# Antibody recognition of a ribonuclease inhibitor-like protein

The target is a ribonuclease inhibitor-like protein from *Megalobrama amblycephala*, or possibly one domain of it.

Target sequence: MSFNDLQDSGVKLLSDGLKSPNCQLEKLRLCGCKVTDIGCGYLASALRSNPSHLRELDLRGNNLGESGVKMLSDLLNDPNCTLNKFMYVEQ

Starting antibody Fv, numbered sequentially along each chain: VH: QVQLRESGPGLVKPSQTLSLTCTVSGDSITRNSTEWNWIRQRPGRGLEWIGYIDRHGDTDYNPSLRSRIAISLETAKNQLSLRLSSVSAADTAIYYCARETLGLRPRYSYWIFDFWGQGTLVTVSS VL: DIQMTQSPSSLSASVGDRVTITCRASHNIGILLNWYQQKPGKAPKLLIYAASHLQSGVPSRFSGSGSRTDFTLTISSLQPEDFAAYYCQQYWDYPYTFGQGTRLEIK

The predicted pose of the binder on its target:
Amino acid sequence: MSFNDLQDSGVKLLSDGLKSPNCQLEKLRLCGCKVTDIGCGYLASALRSNPSHLRELDLRGNNLGESGVKMLSDLLNDPNCTLNKFMYVEQ
Amino acid sequence: QVQLRESGPGLVKPSQTLSLTCTVSGDSITRNSTEWNWIRQRPGRGLEWIGYIDRHGDTDYNPSLRSRIAISLETAKNQLSLRLSSVSAADTAIYYCARETLGLRPRYSYWIFDFWGQGTLVTVSS
Amino acid sequence: DIQMTQSPSSLSASVGDRVTITCRASHNIGILLNWYQQKPGKAPKLLIYAASHLQSGVPSRFSGSGSRTDFTLTISSLQPEDFAAYYCQQYWDYPYTFGQGTRLEIK
Repeated sequence: MSFNDLQDSGVKLLSDGLKSPNCQLEKLRLCGCKVTDIGCGYLASALRSNPSHLRELDLRGNNLGESGVKMLSDLLNDPNCTLNKFMYVEQ
Repeated sequence: QVQLRESGPGLVKPSQTLSLTCTVSGDSITRNSTEWNWIRQRPGRGLEWIGYIDRHGDTDYNPSLRSRIAISLETAKNQLSLRLSSVSAADTAIYYCARETLGLRPRYSYWIFDFWGQGTLVTVSS
Repeated sequence: DIQMTQSPSSLSASVGDRVTITCRASHNIGILLNWYQQKPGKAPKLLIYAASHLQSGVPSRFSGSGSRTDFTLTISSLQPEDFAAYYCQQYWDYPYTFGQGTRLEIK
């Protein structure tokens, strides 16, 4: 699943959907969507909520900042999180 | 020291199923942030990515081969496998397994094939 | 699929020469490009990741540059052990694709 130009407010709405126990999404692409550390916070919160199925998160082409990268990369070592692949490169 | 080793029959007849095993030593196939890949090299054709499997058993395949591929894990043996059905002479190649790992830098992430098996030649011939 | 085009397909050079191999992607791949070296009968070996970063244990005579669609691998002073095939590989999108290779031969 891929999106363009969501920005942090769009990411918040998407993150609410990811928290749903019925969400089966395994891969999420938000490349070049003007996501910042604020949007990373929404995503991190959603991915810690059970039951998450997301195993791949692609945020390439966004300016996440050190805080945003840390929030999401910490999930890779969380034994209760399914995330296995986190991709980013700053614009 | 991480080592990967491919094994399987070197000769397969057309229309049969090619089956290969990759045995991993010095690492666990359930390691976080890791994908286990098959890559092949056909004569004169260079390298072609076949697909991967992750620690959860989830796969993604090259669309050109997707209808004929199954990659699976055997965690008890620390092994992954490749099945390629309905083979023809075009499937003659050296088959490699490779570990793909994540690296993180402040401004970017990267993914690399950092360990490869030695490869096994599979010839498809009548 | 993202097509990766290497040039030249083969190259003859002498020990001590400076060698440059190029790789062009059909799509913008940012810096998500790796370079591999392959010697006859051996598996590929990673040289460069993220377009320009040397893998541990790779001699400093190897360097990489470029971004977006145009990338180069440079060997500053060719050594006898560098005669091999070289492949670029993009990891921007699935399927991962490789350049068709550059064979570097002794002149």

However plausible they seem, all structures and binding effects here are computed predictions, not measurements.

## Variant 1

The predicted effect of heavy-chain L104R and S109R with light-chain D93H is greatly reduced engagement, so the starting design remains the incumbent.

Originally, heavy-chain Leu104 rests against target Tyr88, heavy-chain Ser109 hydrogen-bonds to the backbone of target Phe86 and Tyr88, and light-chain Asp93 pairs with target Arg29. The variant cannot be placed reliably. Arginine may be too bulky to replace a serine so near the target backbone, but no single swap can be blamed.

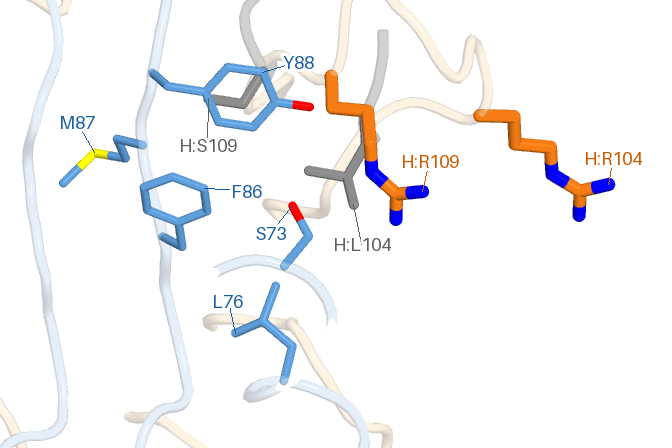
Heavy-chain S109R and L104R near target Ser73, Leu76, Phe86 and Tyr88, with old side chains gray, new ones orange and target residues blue. The close-ups each come from a single predicted structure, whose polar contacts are dashed; only those that persist from model to model count as bonds in the text.

## Variant 2

Owing to heavy-chain D54S, the modelled complex strengthens greatly, and this variant becomes the incumbent.

The aspartate only grazes target Arg55 and Asn84, and the serine only Asn84. Elsewhere, heavy-chain Glu35, Leu102 and Leu104 gain contacts with target Asn84, Lys85 and Val69, respectively, while heavy-chain Glu100 loses its salt bridge to target Lys85 and light-chain Leu32 leaves target Arg60. Removing a poorly partnered charge may let the interface settle.

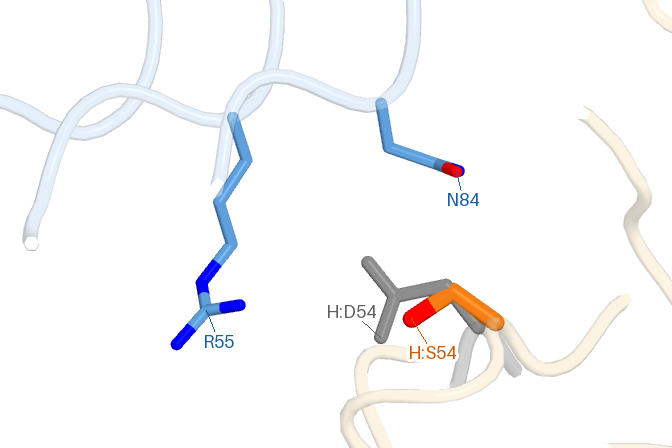
Heavy-chain D54S beside target Arg55 and Asn84.

## Variant 3

The variant with heavy-chain S33D and R55Y and light-chain Y94F is a far weaker predicted binder than the incumbent and is dropped.

Both original heavy-chain residues merely brush the loop around target Asn84, while light-chain Tyr94 hydrogen-bonds to target Lys85 through a hydroxyl that phenylalanine lacks. Without a dependable model of the new complex, the cause stays open.

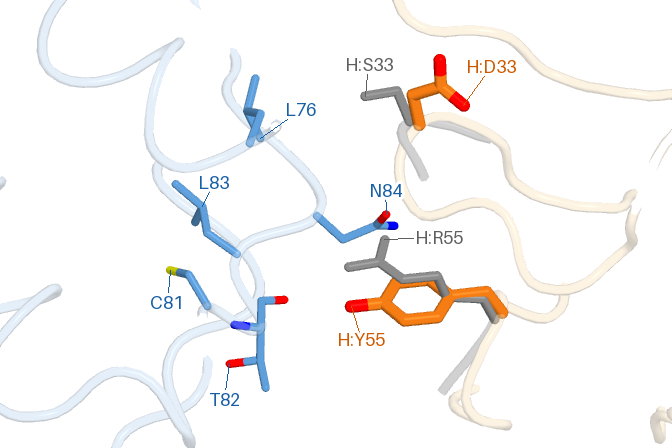
Heavy-chain R55Y and S33D, overlaid on the earlier pose, near target Leu76 and Cys81 through Asn84.

## Variant 4

If heavy-chain L104I is applied, predicted binding falls sharply, so the leucine stays.

Leucine touches target Val69, Ser73 and Phe86, spanning a helix and a strand. Isoleucine keeps only Ser73. Heavy-chain Leu102 and Trp111 also lose packing, although heavy-chain Glu100 regains its salt bridge. Isoleucine branches closer to the backbone, which apparently fits poorly among these particular neighbors.

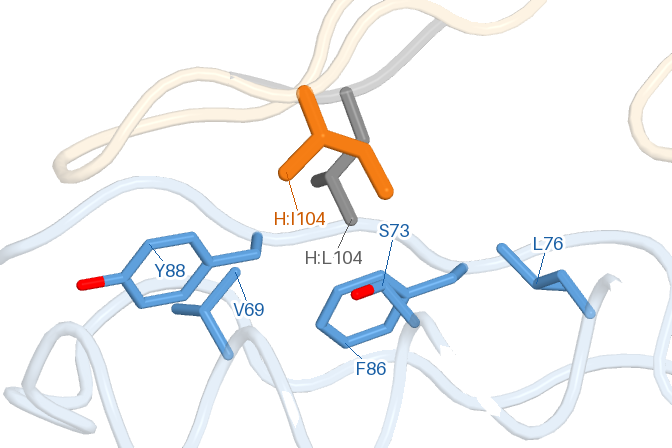
Heavy-chain L104I among target Val69, Ser73, Leu76, Phe86 and Tyr88.

## Variant 5

For heavy-chain N32P, S33R and P106V, the prediction is improved binding, and all three are carried forward.

Three marginal positions now engage. Heavy-chain Pro32 meets target Asn77, and heavy-chain Val106 meets target Glu66. Heavy-chain Arg33 lies against target Leu76 and hydrogen-bonds to target Ser73 and Asn77. Hydrogen bonds also appear at target Cys81 and Asn84, while heavy-chain Leu102 leaves target Lys85. Better coverage of the helix probably helps, though the individual contributions are unresolved.

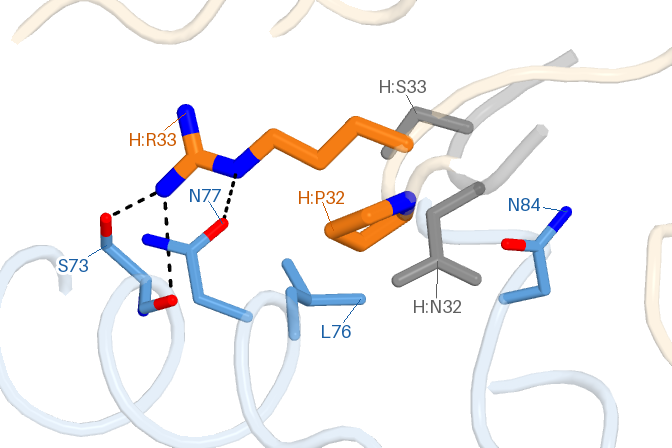
Heavy-chain S33R and N32P near target Ser73, Leu76, Asn77 and Asn84.

## Variant 6

Introducing heavy-chain L104P and R107K with light-chain L32A is expected to lower binding greatly. The incumbent stands.

Beforehand, heavy-chain Leu104 spans target Val69, Ser73 and Phe86, heavy-chain Arg107 pairs with target Glu90, and light-chain Leu32 touches target Val89. No trustworthy arrangement emerges afterward. Lysine preserves the charge, so lost nonpolar bulk or proline's backbone constraint seems the likelier cause.

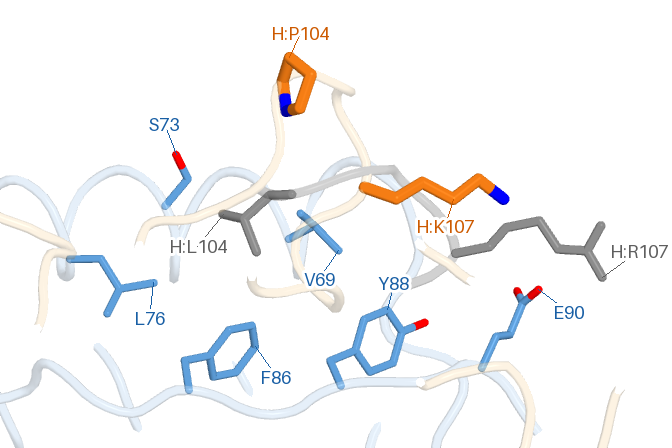
Heavy-chain R107K and L104P, overlaid on the earlier pose, near target Val69, Ser73, Phe86 and Glu90.

## Variant 7

The computed effect of heavy-chain E35F, V106G and W111Y is much poorer engagement, and the set is discarded.

In the incumbent, heavy-chain Glu35 hydrogen-bonds to target Asn84, and heavy-chain Val106 touches target Glu66. Heavy-chain Trp111 covers target Asn84 and Lys85 and bonds to the backbone of target Phe86. The variant's placement is uncertain. Glycine could cost packing and loosen the loop, but its effect is not isolated.

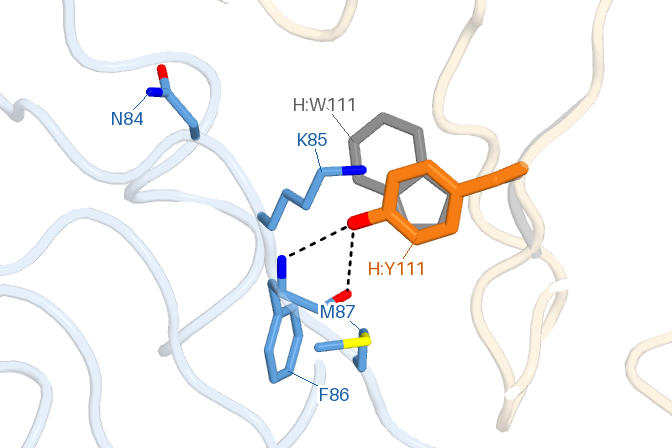
Heavy-chain W111Y beside target Asn84 through Met87.

## Variant 8

Owing to heavy-chain R33I, the modelled complex weakens greatly, so arginine is retained.

Isoleucine still touches target Leu76 but cannot make arginine's hydrogen bonds to target Ser73 and Asn77. This single swap suggests that nonpolar contact is insufficient here and that the long side chain's polar tip matters.

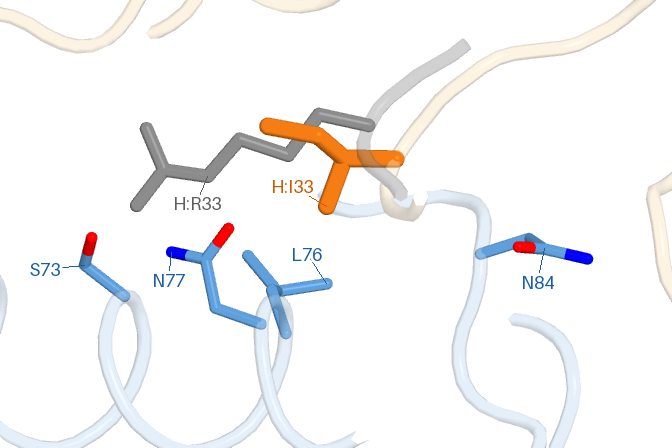
Heavy-chain R33I near target Ser73, Leu76, Asn77 and Asn84.

## Variant 9

The variant with heavy-chain L104I and W111Y and light-chain Y94E is a stronger predicted binder and becomes the incumbent.

Heavy-chain Ile104 gives up target Val69 but this time keeps both Ser73 and Phe86. Heavy-chain Tyr111 lies against target Lys85 and Phe86, preserving tryptophan's hydrogen bond to the backbone. Light-chain Glu94 loses tyrosine's bond to target Lys85 and approaches the similarly charged target Glu56. Target Arg55 switches its salt bridge from heavy-chain Asp58 to Asp60, and light-chain Asp93 gains one with target Arg60.

Since L104I fares badly alone in variant 4, either its new surroundings accommodate it or the other swaps outweigh its cost.

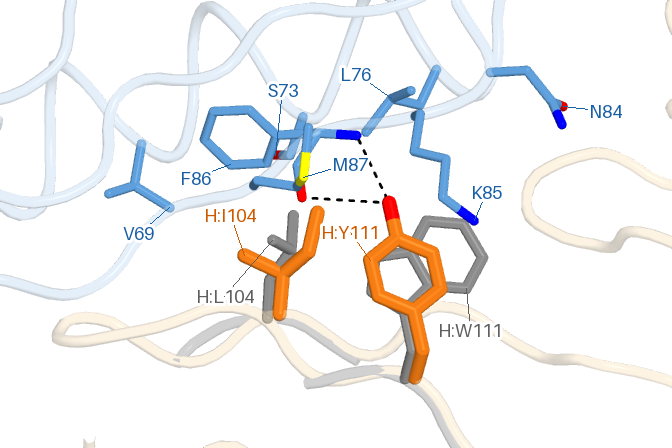
Heavy-chain W111Y and L104I near target Val69, Ser73, Lys85 and Phe86.

## Variant 10

Introducing heavy-chain R107S leaves predicted binding about the same, and the incumbent stays.

Serine loses the salt bridge to target Glu90 but keeps the packing and the backbone-to-backbone hydrogen bond. Light-chain Glu94 also moves clear of target Glu56. Backbone pairing appears to matter more here than charge.

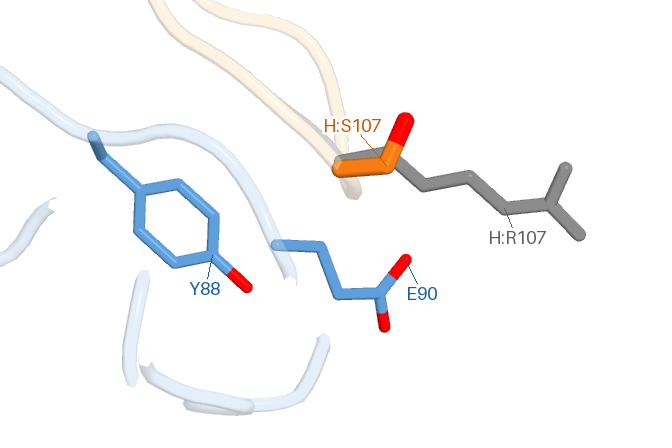
Heavy-chain R107S beside target Tyr88 and Glu90.

## Variant 11

For heavy-chain Y52R, S54G and T59P, the prediction is essentially unchanged binding, and none is adopted.

Heavy-chain Arg52 keeps tyrosine's contact with target Lys85 despite their like charges, and heavy-chain Glu35 loses its salt bridge to that lysine. Glycine largely gives up target Asn84, and proline loses a glancing contact with target Arg55. The contacts do not explain why this costs so little.

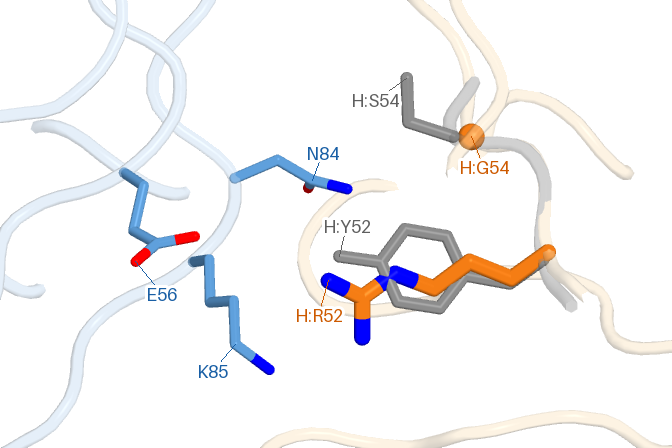
Heavy-chain Y52R and S54G near target Glu56, Asn84 and Lys85.

## Variant 12

If heavy-chain S54Y, H56L and D58Q are applied, computed binding stays flat, leaving the incumbent in place.

The new residues still lean on target Asn84, Thr82 and Arg55, respectively. Histidine's hydrogen bond to the backbone of target Cys81 disappears, while heavy-chain Arg33 gains one to target Ser73. This loop seems to accept varied side chains.

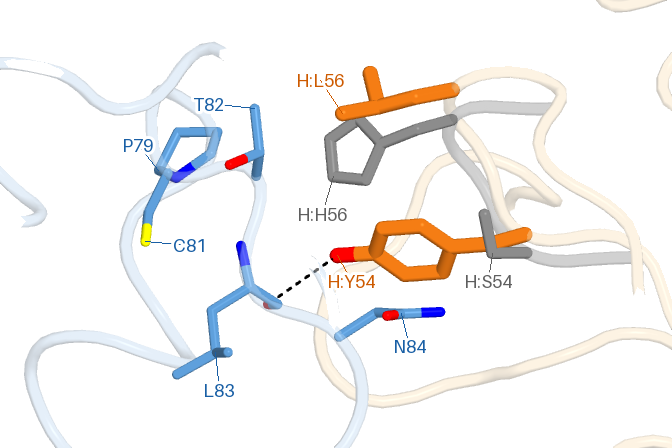
Heavy-chain S54Y and H56L near target Pro79 and Cys81 through Asn84.

## Variant 13

With heavy-chain E35F, predicted engagement is comparable to the incumbent's, and the swap is not kept.

Phenylalanine retains glutamate's packing against target Asn84 and Lys85 but loses the salt bridge. Among other shifts, light-chain Glu94 pairs with that lysine, perhaps compensating. This swap alone is therefore unlikely to explain variant 7, although the background differs.

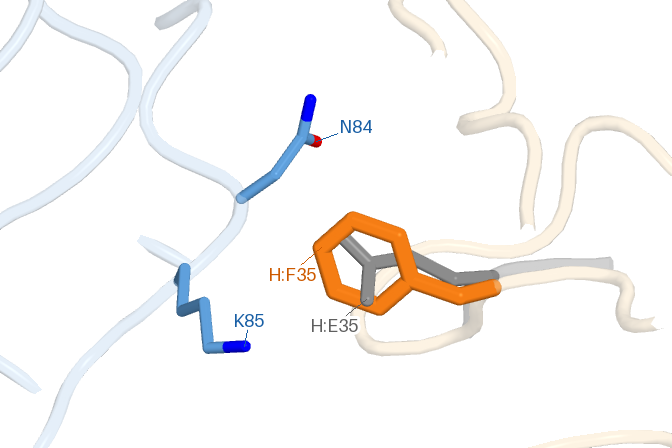
Heavy-chain E35F beside target Asn84 and Lys85.

## Variant 14

After light-chain E94D, the modelled complex holds much as before, and glutamate stays.

Both acids sit near target Glu56, so shortening the side chain presumably leaves any repulsion unresolved. Heavy-chain Asp60 loses its salt bridge to target Arg55 at no evident cost.

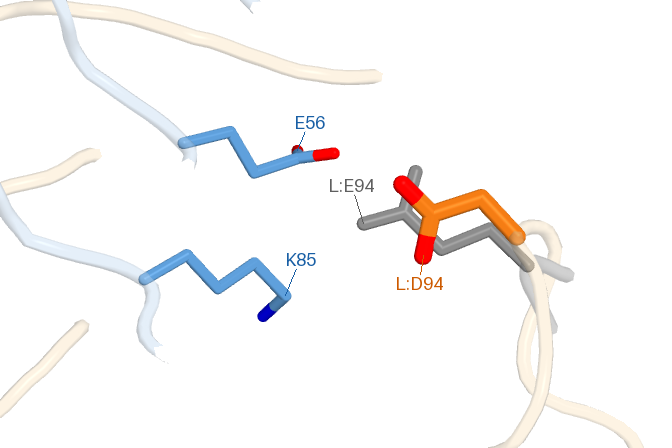
Light-chain E94D near target Glu56 and Lys85.

## Variant 15

The heavy-chain Y52R, S54L and T59G variant is predicted to bind about as well as the incumbent and does not replace it.

Arginine trades tyrosine's packing for a like-charge approach to target Lys85, leucine only skims target Arg55 and Asn84, and glycine makes no lasting contact. Heavy-chain Glu35 and Glu100 lose their salt bridges to the lysine while light-chain Glu94 gains one, suggesting interchangeable partners.

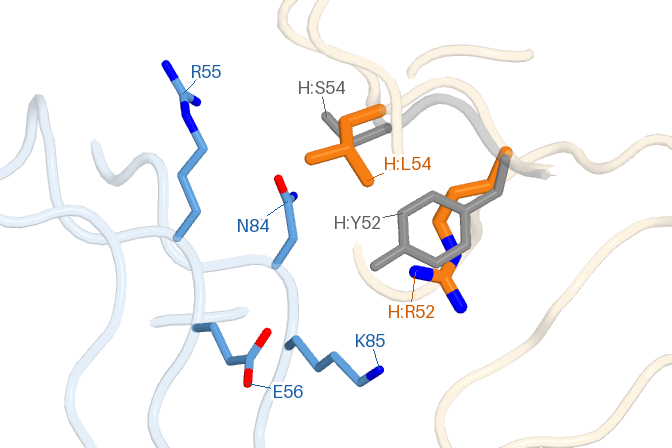
Heavy-chain Y52R and S54L near target Arg55, Glu56, Asn84 and Lys85.

## Variant 16

If heavy-chain I29V is applied, expected binding stays level, and the incumbent continues.

Neither residue contacts the target persistently, so removing one carbon plausibly leaves the interface undisturbed.

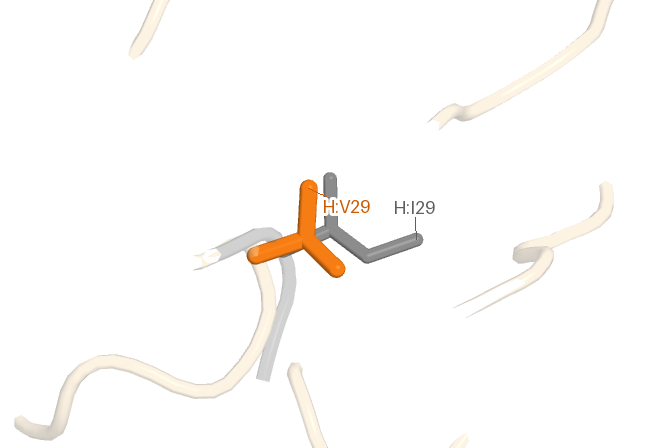
Heavy-chain I29V, with no target residue near enough to draw.

## Variant 17

For heavy-chain R107Y, Y108H and Y111N, the prediction is weaker binding, and the swaps are dropped.

Heavy-chain Tyr107 loses the salt bridge to target Glu90 but keeps the backbone bond, as the tolerated serine does. Heavy-chain His108 still touches target Val89. Heavy-chain Asn111, however, loses both packing and hydrogen bonding at target Phe86 and scarcely reaches target Lys85. That missing ring is the leading suspect, though untested alone, and contacts gained elsewhere apparently fail to compensate.

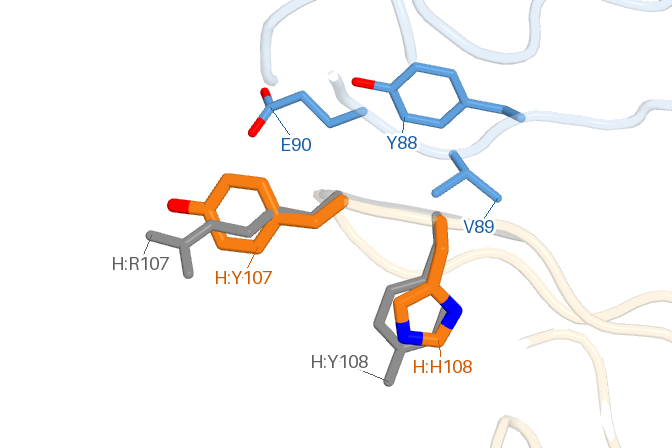
Heavy-chain R107Y and Y108H beside target Tyr88, Val89 and Glu90.

## Variant 18

Introducing heavy-chain E100R leaves predicted binding roughly intact, and the incumbent is retained.

A salt bridge to target Lys85 becomes a like-charge encounter. Among several rearrangements, heavy-chain Tyr52 gains a hydrogen bond to that lysine and heavy-chain Arg33 one to target Ser73, which may offset the reversal.

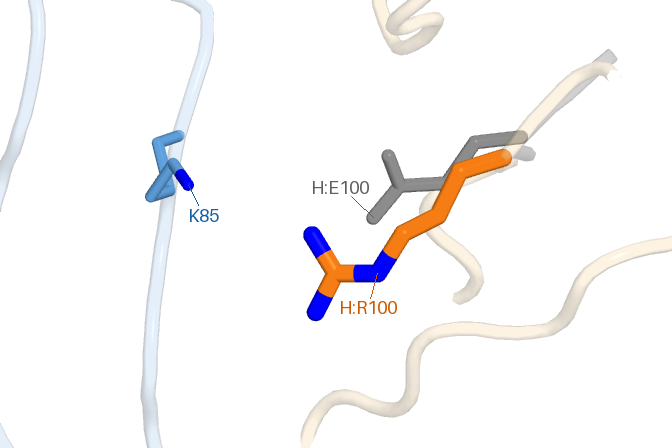
Heavy-chain E100R beside target Lys85.

## The resulting design

Variant 9 is the best overall, with far better predicted binding than the start. It carries heavy-chain N32P, S33R, D54S, L104I, P106V and W111Y and light-chain Y94E.

Final sequence: VH: QVQLRESGPGLVKPSQTLSLTCTVSGDSITRPRTEWNWIRQRPGRGLEWIGYISRHGDTDYNPSLRSRIAISLETAKNQLSLRLSSVSAADTAIYYCARETLGIRVRYSYYIFDFWGQGTLVTVSS VL: DIQMTQSPSSLSASVGDRVTITCRASHNIGILLNWYQQKPGKAPKLLIYAASHLQSGVPSRFSGSGSRTDFTLTISSLQPEDFAAYYCQQYWDEPYTFGQGTRLEIK

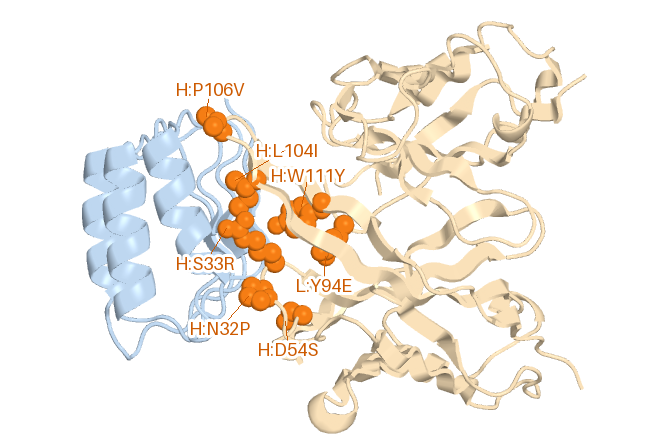
The whole final complex, with the target pale blue, the binder pale orange and side chains that differ from the start as orange spheres.

## What this target wants

The predictions favor a binder that holds both the target helix around Ser73 and the target stretch from Lys85 to Glu90. On the helix, they favor a long hydrogen-bond donor at heavy-chain 33, where arginine far outperforms isoleucine. Between helix and strand, they favor an aliphatic residue at heavy-chain 104, with the choice of leucine or isoleucine apparently depending on context.

Along the strand, the favored designs use a small polar serine at heavy-chain 109 and a hydrogen-bonding aromatic at heavy-chain 111, both bonded to the target backbone. Evidence for these two comes only from combined swaps.

Individual salt bridges appear more dispensable: heavy-chain 35, 100 and 107 each tolerate losing theirs. Heavy-chain 54 accepts several uncharged residues.

The predictions argue against aspartate at heavy-chain 54 and isoleucine at heavy-chain 33. More tentatively, they disfavor arginine or proline at heavy-chain 104, glycine at 106, bulk at 109 and loss of the ring at 111.